Replacing residues in a nanobody against a bacterial DNA repair enzyme

The target is a bacterial methylated-DNA--protein-cysteine methyltransferase: MSLVEKKINTLIGTIYIVASETGLKSVGWEKSKNLAKHTSTLKDQPKSVQELLLETEKQLNEFFSGTRKTFDLPLDPEGTLFQKKVWKQLSRIPFGTTKSYKDIATAINNAKAYRAVGSANGKNPICIIIPCHRVIAADGSIGGYSGGLHYKKKLLKMEASK

The starting binder is a nanobody (VHH): QVQLVESGGGLVQAGGSLRLSCAASRSISSILIMGWYRQAPGKQRELVADIWNDYTIDYADSVKGRFTIARDNAKNTAYLQMNSLKPEDTAVYYCNALTTSSGLHTLWGQGTQVTVSS

The two are predicted to dock like this:
């Protein structure tokens, strides 16, 4: 309901994170356009949202420095049931590995749905932490990325070096 | 199993040109990135150029305008055209590839010496 946005500077670029009392809502490369108004903005209240934003920043910086490979953060993304099934499967792709859109479709027991999986992957609101960048086409081509391919390329290159 | 085979190094006068090539031994999976790193004595290995399978390219600032990378996806081969060579370009040049066959894996060639005399 109440959304708080924080801009953070990282080794690979500027990131915008959004949280509420229910958890992390988004991580992206652009400022939120339609941030909902709520009494828990950047005021002193609620401290739980401020602590979540700070912990999210900490874990993202650890990830980019190479000291963290997995995230431990409460996530609450908005989406359809189908999108959430896809994003849950994305979260299971290990650091330094990739899956195809077809692999994800099979994992949600709908092997024919790989194009819809691609659409849901592209609509991932919590980039990096839900690792949509780890999905590539079955022929090995890089595929798309909502923040721009240069970020996907940076993330893949960083994970390969570790 | 993919192996990287490099060729084209050697001795050249300052202002001259060399063309490096790097061929992958087989194409059992897509190669996301092919590229070149170099290492001069006593220095760390540094990126020279890489090219992605969508043909986007990154160059080190020190070689922009002088070096050109290209790739032939059908042959899993990359080429580095090095023009206007300077003595500071002297190094061992290593071909590099990022594959996705069983996770993200980086492969290295054995290196080829490039020596630029003044």

Residues are numbered sequentially along each chain, without an antibody numbering scheme. The target site combines a helical stretch bearing Leu149, His150, Lys153, Leu156 and Lys157 with loops spanning Gly96 to Thr98, Ile136 to Ile142, and the C-terminal tail. The binder's CDR2 faces the lysines and the loop around Gly140, while its CDR3 reaches Gly96 and the tail's Ala160.

Every structure and binding outcome here is computed, and nothing has been measured. Each mutant is built on, and compared with, the current lead, which is initially the starting binder.

If we introduce D54E and L98F, should we expect the binder to improve? No, expect a decline. In the current lead, Asp54 of CDR2 forms a salt bridge with target Lys153, and Leu98 of CDR3 rests against target Ala160. The mutant keeps the charge but enlarges both side chains. It has no reliable modelled pose, so neither replacement can be singled out.

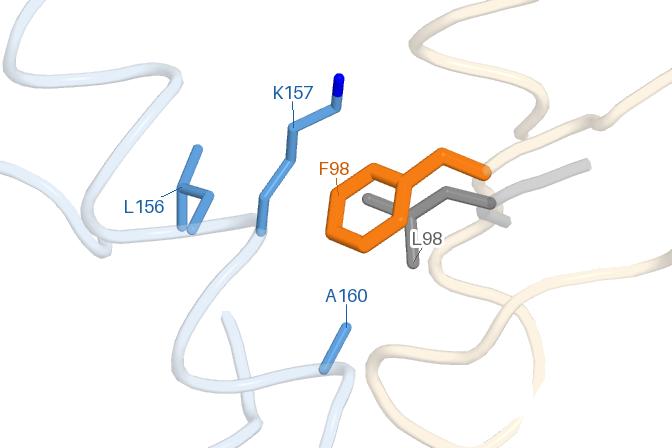
L98F beside target Leu156, Lys157 and Ala160, with the old side chain gray, the new one orange and target residues blue. These views use one predicted model apiece and draw its polar contacts as dashes; the text goes by what most predictions agree on, which may be fewer bonds.

After L98H and L104V, does the binder bind more or less avidly? Less avidly, the prediction suggests. Leu104 in CDR3 makes a backbone hydrogen bond with target Gly96 and nestles among Gly96, Thr98, Leu156 and Ala160. Valine has less reach, and histidine is more polar than Leu98, so nonpolar packing may suffer, though the mutant cannot be placed with confidence.

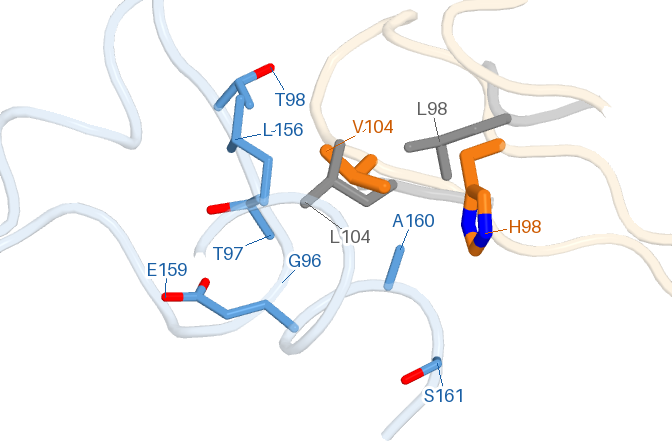
L104V and L98H near target Gly96, Thr98, Leu156 and Ala160.

What would you expect L98W to do to binding strength? Probably weaken it. Leucine's contact with target Ala160 gives way to an uncertain pose. Since this replacement comes alone, we can infer that a large, rigid ring suits the position less well than leucine.

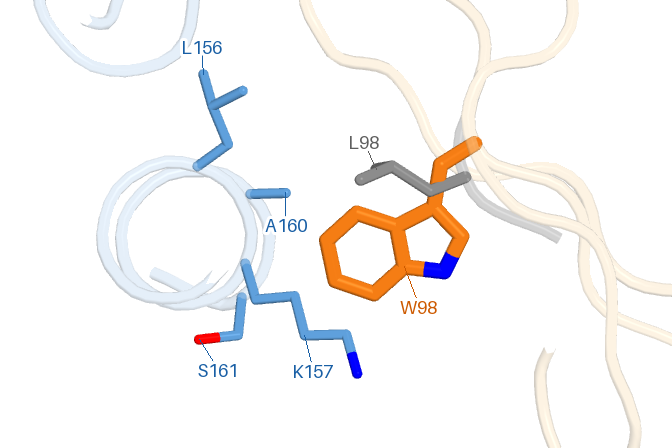
L98W beside target Leu156, Lys157, Ala160 and Ser161.

Does the W52E mutant show enhanced affinity over the current lead? No, its predicted affinity is comparable. Trp52 in CDR2 lies against target Ile142 and Lys153. Glutamate keeps the Ile142 contact and forms a salt bridge with Lys153, while Leu32 and Ile33 of CDR1 gain packing. However, binder Asp54 and Thr56 lose their bonds to that lysine, and Thr100 leaves target Ile136. The gains and losses seem to cancel, and we keep the current lead.

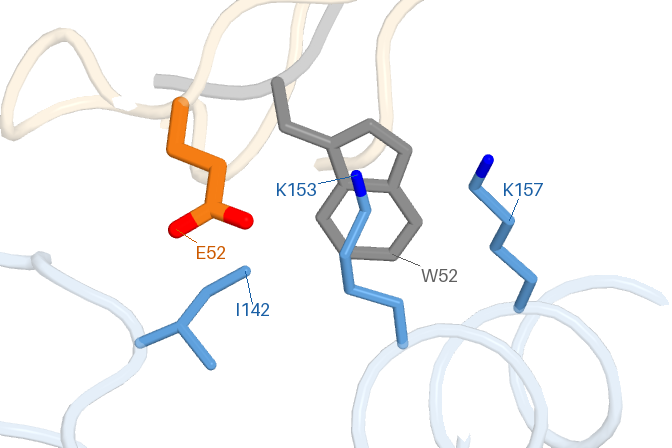
W52E beside target Ile142, Lys153 and Lys157.

How would you characterise the outcome of N53K, T100I and L104E? Binding is predicted to be impaired. Asn53 in CDR2 hydrogen-bonds to the backbone of target Gly140, and Thr100 in CDR3 touches Ile136. The mutant yields no dependable pose. Putting a charge into Leu104's largely nonpolar surroundings is a plausible cost, but the three replacements cannot be separated.

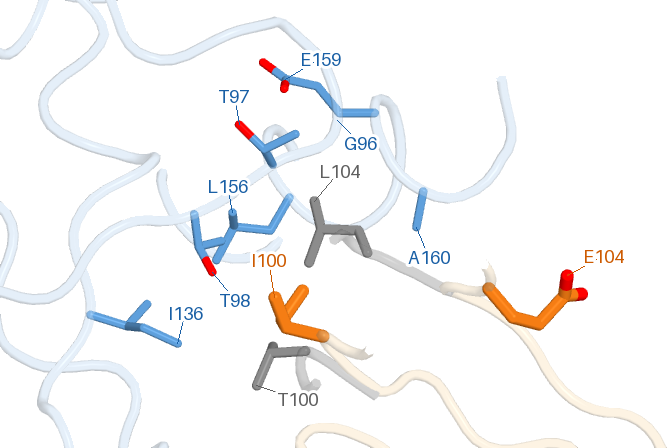
L104E and T100I, overlaid on the earlier pose, near target Gly96, Thr98, Ile136 and Leu156.

Should we expect S30N to improve the binder? No, expect no meaningful change. Ser30 in CDR1 only grazes target Asp139 and Gly140, and asparagine makes no lasting contact. This peripheral position appears to contribute little, and the replacement is dropped.

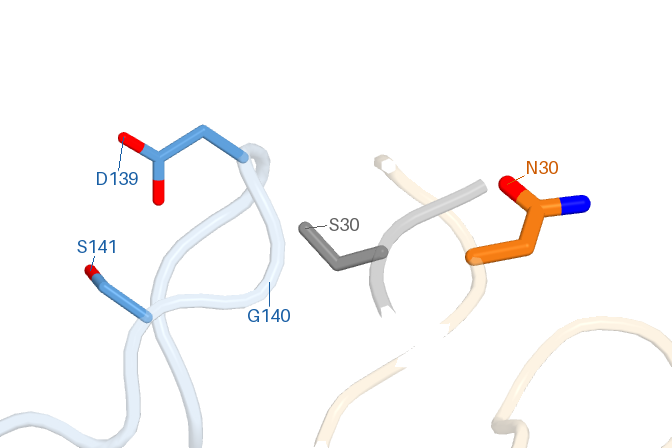
S30N near target Asp139, Gly140 and Ser141.

After I33V, D50K and L104I, is binding more or less avid? Less avid, according to the model. Target Lys157 has the binder's Ile33 packed against it and Asp50, in CDR2, as a salt-bridge partner. The replacements shorten the first, reverse the charge of the second and move the branch point of Leu104. Repulsion between lysines could contribute, although the pose is too uncertain to show it.

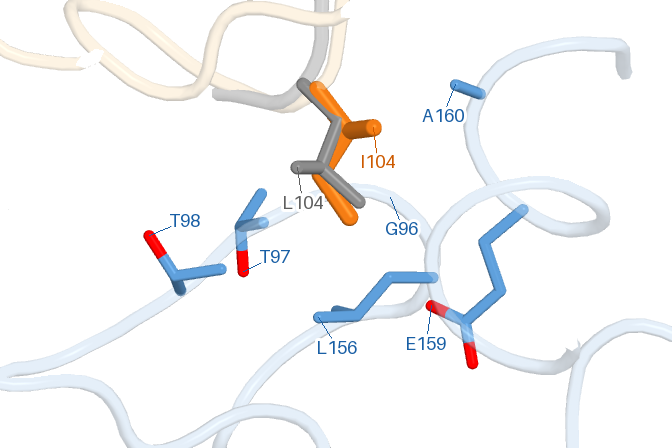
L104I among target Gly96, Thr98, Leu156 and Ala160.

What are D50H, L98S and L104V likely to do to binding? Probably weaken it. Together they remove the acid facing target Lys157 and shrink both leucines that touch Ala160. No convincing pose emerges, and either lost charge pairing or lost packing could be responsible.

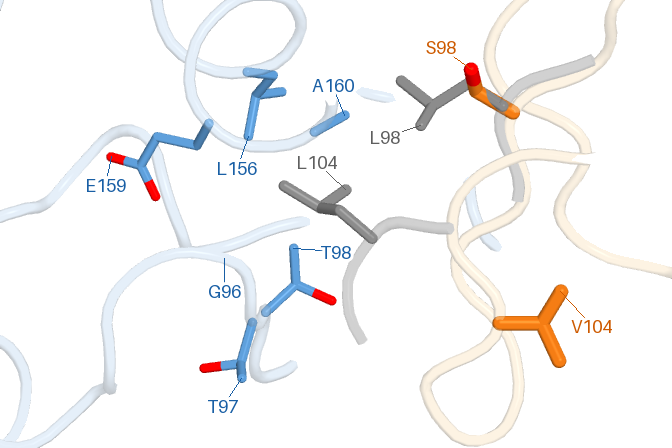
L104V and L98S, overlaid on the earlier pose, near target Gly96, Thr98, Leu156 and Ala160.

Do N53K and H105T give enhanced affinity over the current lead? Yes, predicted affinity is enhanced. Lys53 packs against target Gly140 in place of asparagine's hydrogen bond, and Thr105 in CDR3 brushes Ala160, where histidine had no stable contact. The pose also shifts: binder Asp50 now pairs with Lys153 as well as Lys157, Trp52 hydrogen-bonds to the Gly140 backbone, and Leu32 meets Ile136. Binder Asp54 and Thr56 release Lys153, and Thr100 releases Ile136.

The benefit may come from this rearrangement, and neither replacement can claim it alone. Both carry forward in the current lead. N53K also appeared in an earlier, poorer mutant, a reminder that a group's result does not judge each member.

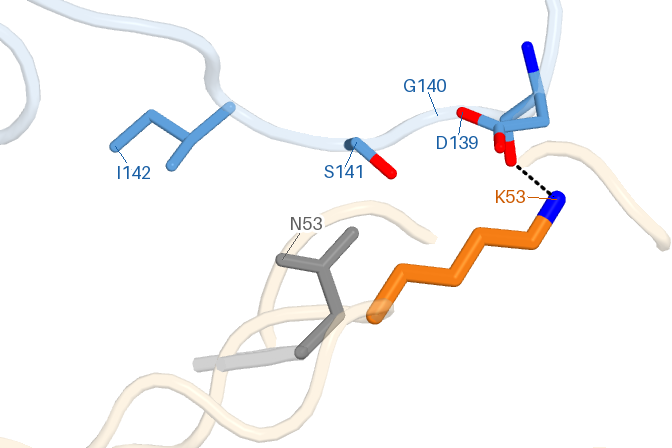
N53K beside target Asp139, Gly140, Ser141 and Ile142.

How should we characterise binding after K53R and T105N? It is predicted to be severely impaired. Arginine keeps the positive charge beside target Gly140 but has a broader tip, while asparagine replaces the threonine that skims Ala160. The mutant has no trustworthy pose, and these modest contacts do not explain so large a loss.

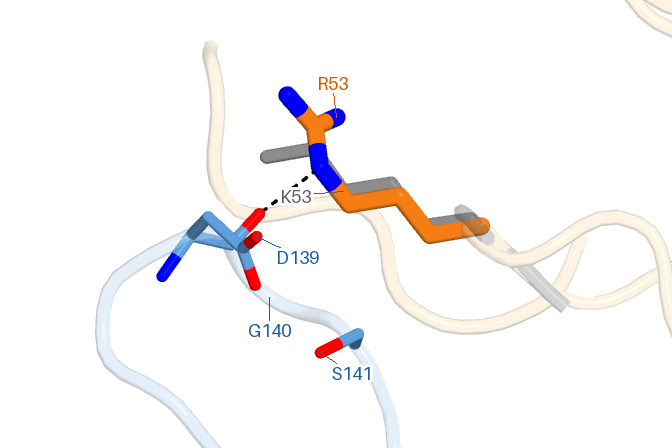
K53R beside target Asp139, Gly140 and Ser141.

If we introduce D50N and L104I, should we expect improvement? No, expect a steep decline. Asp50 now bridges target Lys153 and Lys157, and asparagine has a similar shape without the charge. Isoleucine alters the shape of Leu104, whose packing now extends to target Glu159. With no settled pose, we can only infer that the charge, the shape or both matter.

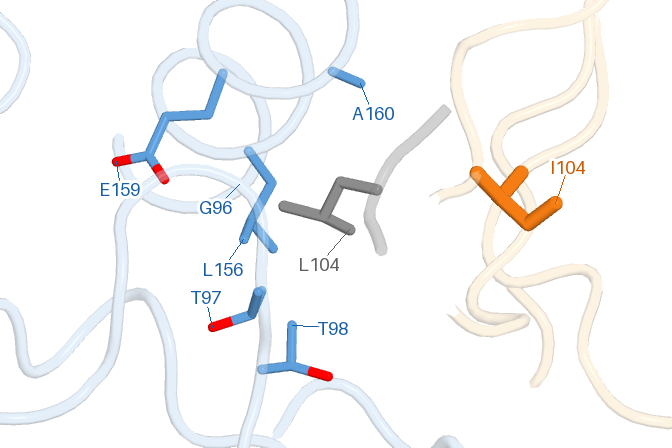
L104I, overlaid on the earlier pose, among target Gly96, Thr98, Leu156, Glu159 and Ala160.

After D58E, does the binder bind more or less avidly? More avidly, by prediction. Asp58 in CDR2 forms a salt bridge with target Lys153 in the current lead, and glutamate preserves it. Elsewhere, Thr106 in CDR3 gains a backbone hydrogen bond with target Ser161. The extra methylene may let the acid reach its lysine while CDR3 settles against the tail. This mutant becomes the current lead.

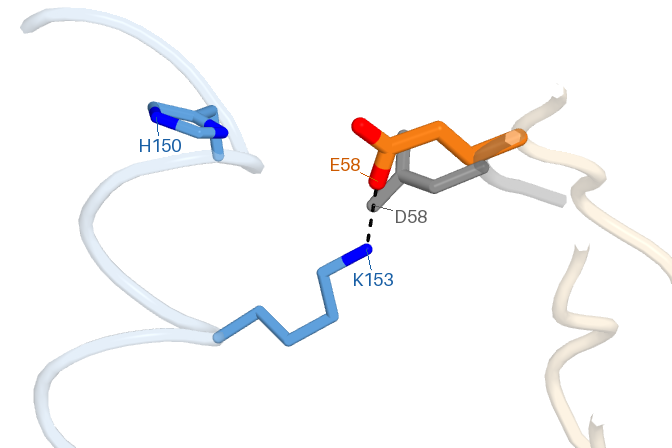
D58E beside target His150 and Lys153.

What would you expect from D50W, E58V and T106R? Probably much weaker binding. Both acids that pair with target Lys153 become uncharged, hydrophobic residues, and a long arginine replaces the threonine whose backbone binds Ser161. The model finds no secure pose. Stripping the lysines of their partners is a likely cause, though it is not tested separately.

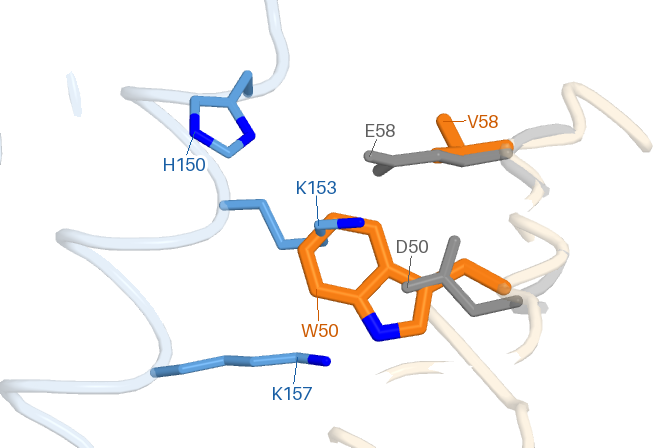
D50W and E58V, overlaid on the earlier pose, near target His150, Lys153 and Lys157.

Does the N96Y, L104T and T106Q mutant show enhanced affinity? No, predicted affinity is greatly diminished. The binder's Asn96 in CDR3 makes only a glancing contact with target Lys157, whereas Leu104 packs extensively and, like Thr106, hydrogen-bonds to Ser161 through its backbone. The mutant's placement is unreliable. Added bulk at binder positions 96 and 106, or a smaller, more polar residue at 104, could unsettle this loop.

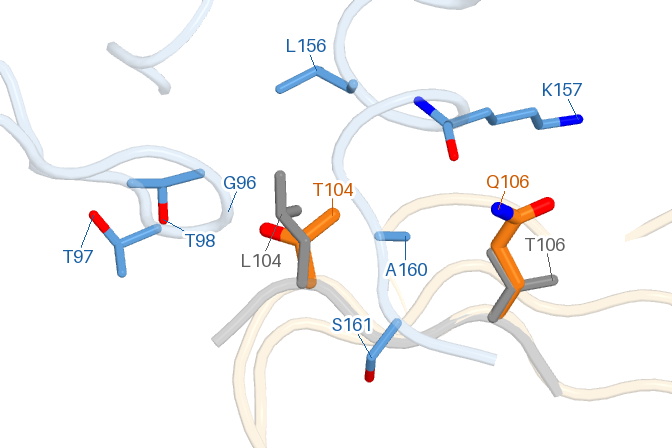
L104T and T106Q, overlaid on the earlier pose, near target Gly96, Thr98, Leu156 and Ser161.

How would you characterise the outcome of W52T, S102G and T106S? Binding is predicted to be greatly improved. Thr52 keeps tryptophan's contact with target Ile142 but gives up Lys153. Binder Asp50 now packs against that lysine, Lys53 hydrogen-bonds to the backbone of Asp139, and Thr56 reaches Leu149. In CDR3, position 102 makes no consistent contact before or after, and Ser106 retains the backbone bond to target Ser161.

Removing the ring may let CDR2 sit closer, and glycine may ease the CDR3 turn. The credit belongs to the group, particularly as W52E also removed the ring without a gain. All three replacements enter the current lead.

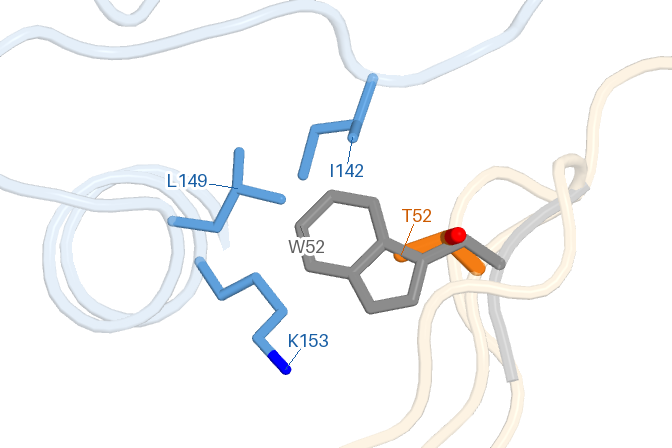
W52T beside target Ile142, Leu149 and Lys153.

Should we expect E58I and L104N to improve the binder? No, expect a large decline. Glu58 here hydrogen-bonds to target His150 and pairs with Lys153, but isoleucine merely rests against them. Asn104 keeps the backbone bonds to target Gly96 and Ser161, yet loses Thr98 and Leu156 while picking up Thr97. Binder Thr56 gains a backbone hydrogen bond to Lys153, which apparently cannot offset the lost salt bridge and nonpolar packing.

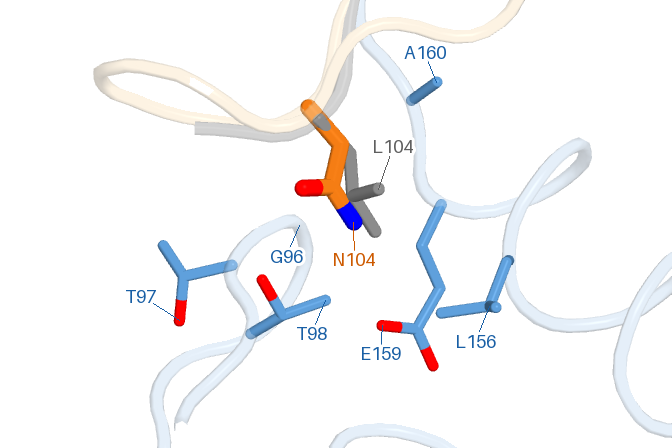
L104N among target Gly96, Thr97, Thr98, Leu156 and Ala160.

After L98Y and L104T, is binding more or less avid? Far less avid, the model suggests. The binder's Leu98 now leans on target Leu156, and tyrosine adds Lys157 and Ala160. Thr104 keeps the backbone bonds, adds a hydrogen bond to target Gly96 and touches Thr97, but it too loses Thr98 and Leu156. Binder Leu32 also parts from Ile142. The new contacts seem a poor exchange for the fit of the two leucines.

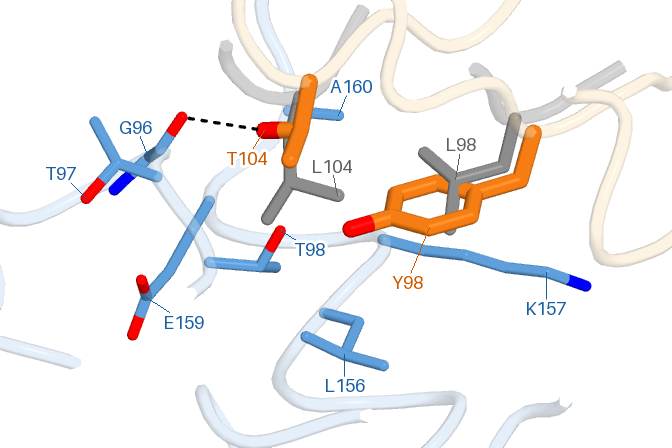
L104T and L98Y near target Gly96, Thr98, Leu156, Lys157 and Ala160.

The best design overall carries W52T, N53K, D58E, S102G, H105T and T106S. It is predicted to bind far better than the starting binder, with a confidently modelled interface: QVQLVESGGGLVQAGGSLRLSCAASRSISSILIMGWYRQAPGKQRELVADITKDYTIEYADSVKGRFTIARDNAKNTAYLQMNSLKPEDTAVYYCNALTTSGGLTSLWGQGTQVTVSS

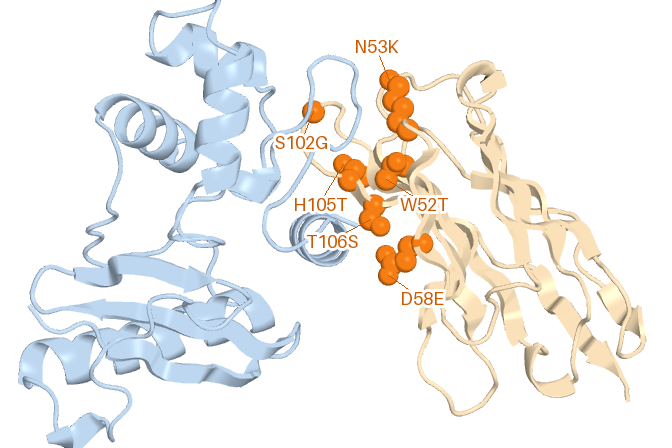
The final complex, with the target pale blue, the binder pale orange and side chains that differ from the start as orange spheres.

The predictions favor a binder that meets target Lys153 and Lys157 with acids: aspartate at position 50 for both, and glutamate at 58 for Lys153 and nearby His150. Binder Ile33 packs along these lysines, and framework Tyr37 hydrogen-bonds to Lys157. Toward the target's Ile136 to Ile142 loop, the favored combination is nonpolar Leu32, a compact threonine at 52 and lysine at 53, with Thr56 against Leu149.

In CDR3, the predictions favor leucines at 98 and 104 against target Leu156, with Leu104 also reaching Gly96, Thr98 and Ala160. Small hydroxyl-bearing residues at 105 and 106 accompany hydrogen bonds to target Ser161, and glycine at 102 belongs to the best combination.

They disfavor a bulky ring at binder position 98, removal of the acid at 50 or 58, and any tested substitute for Leu104, even one that preserves its backbone bonds. Of these warnings, only the one against tryptophan at 98 rests on a lone replacement; the others are inferred from mutants with several changes.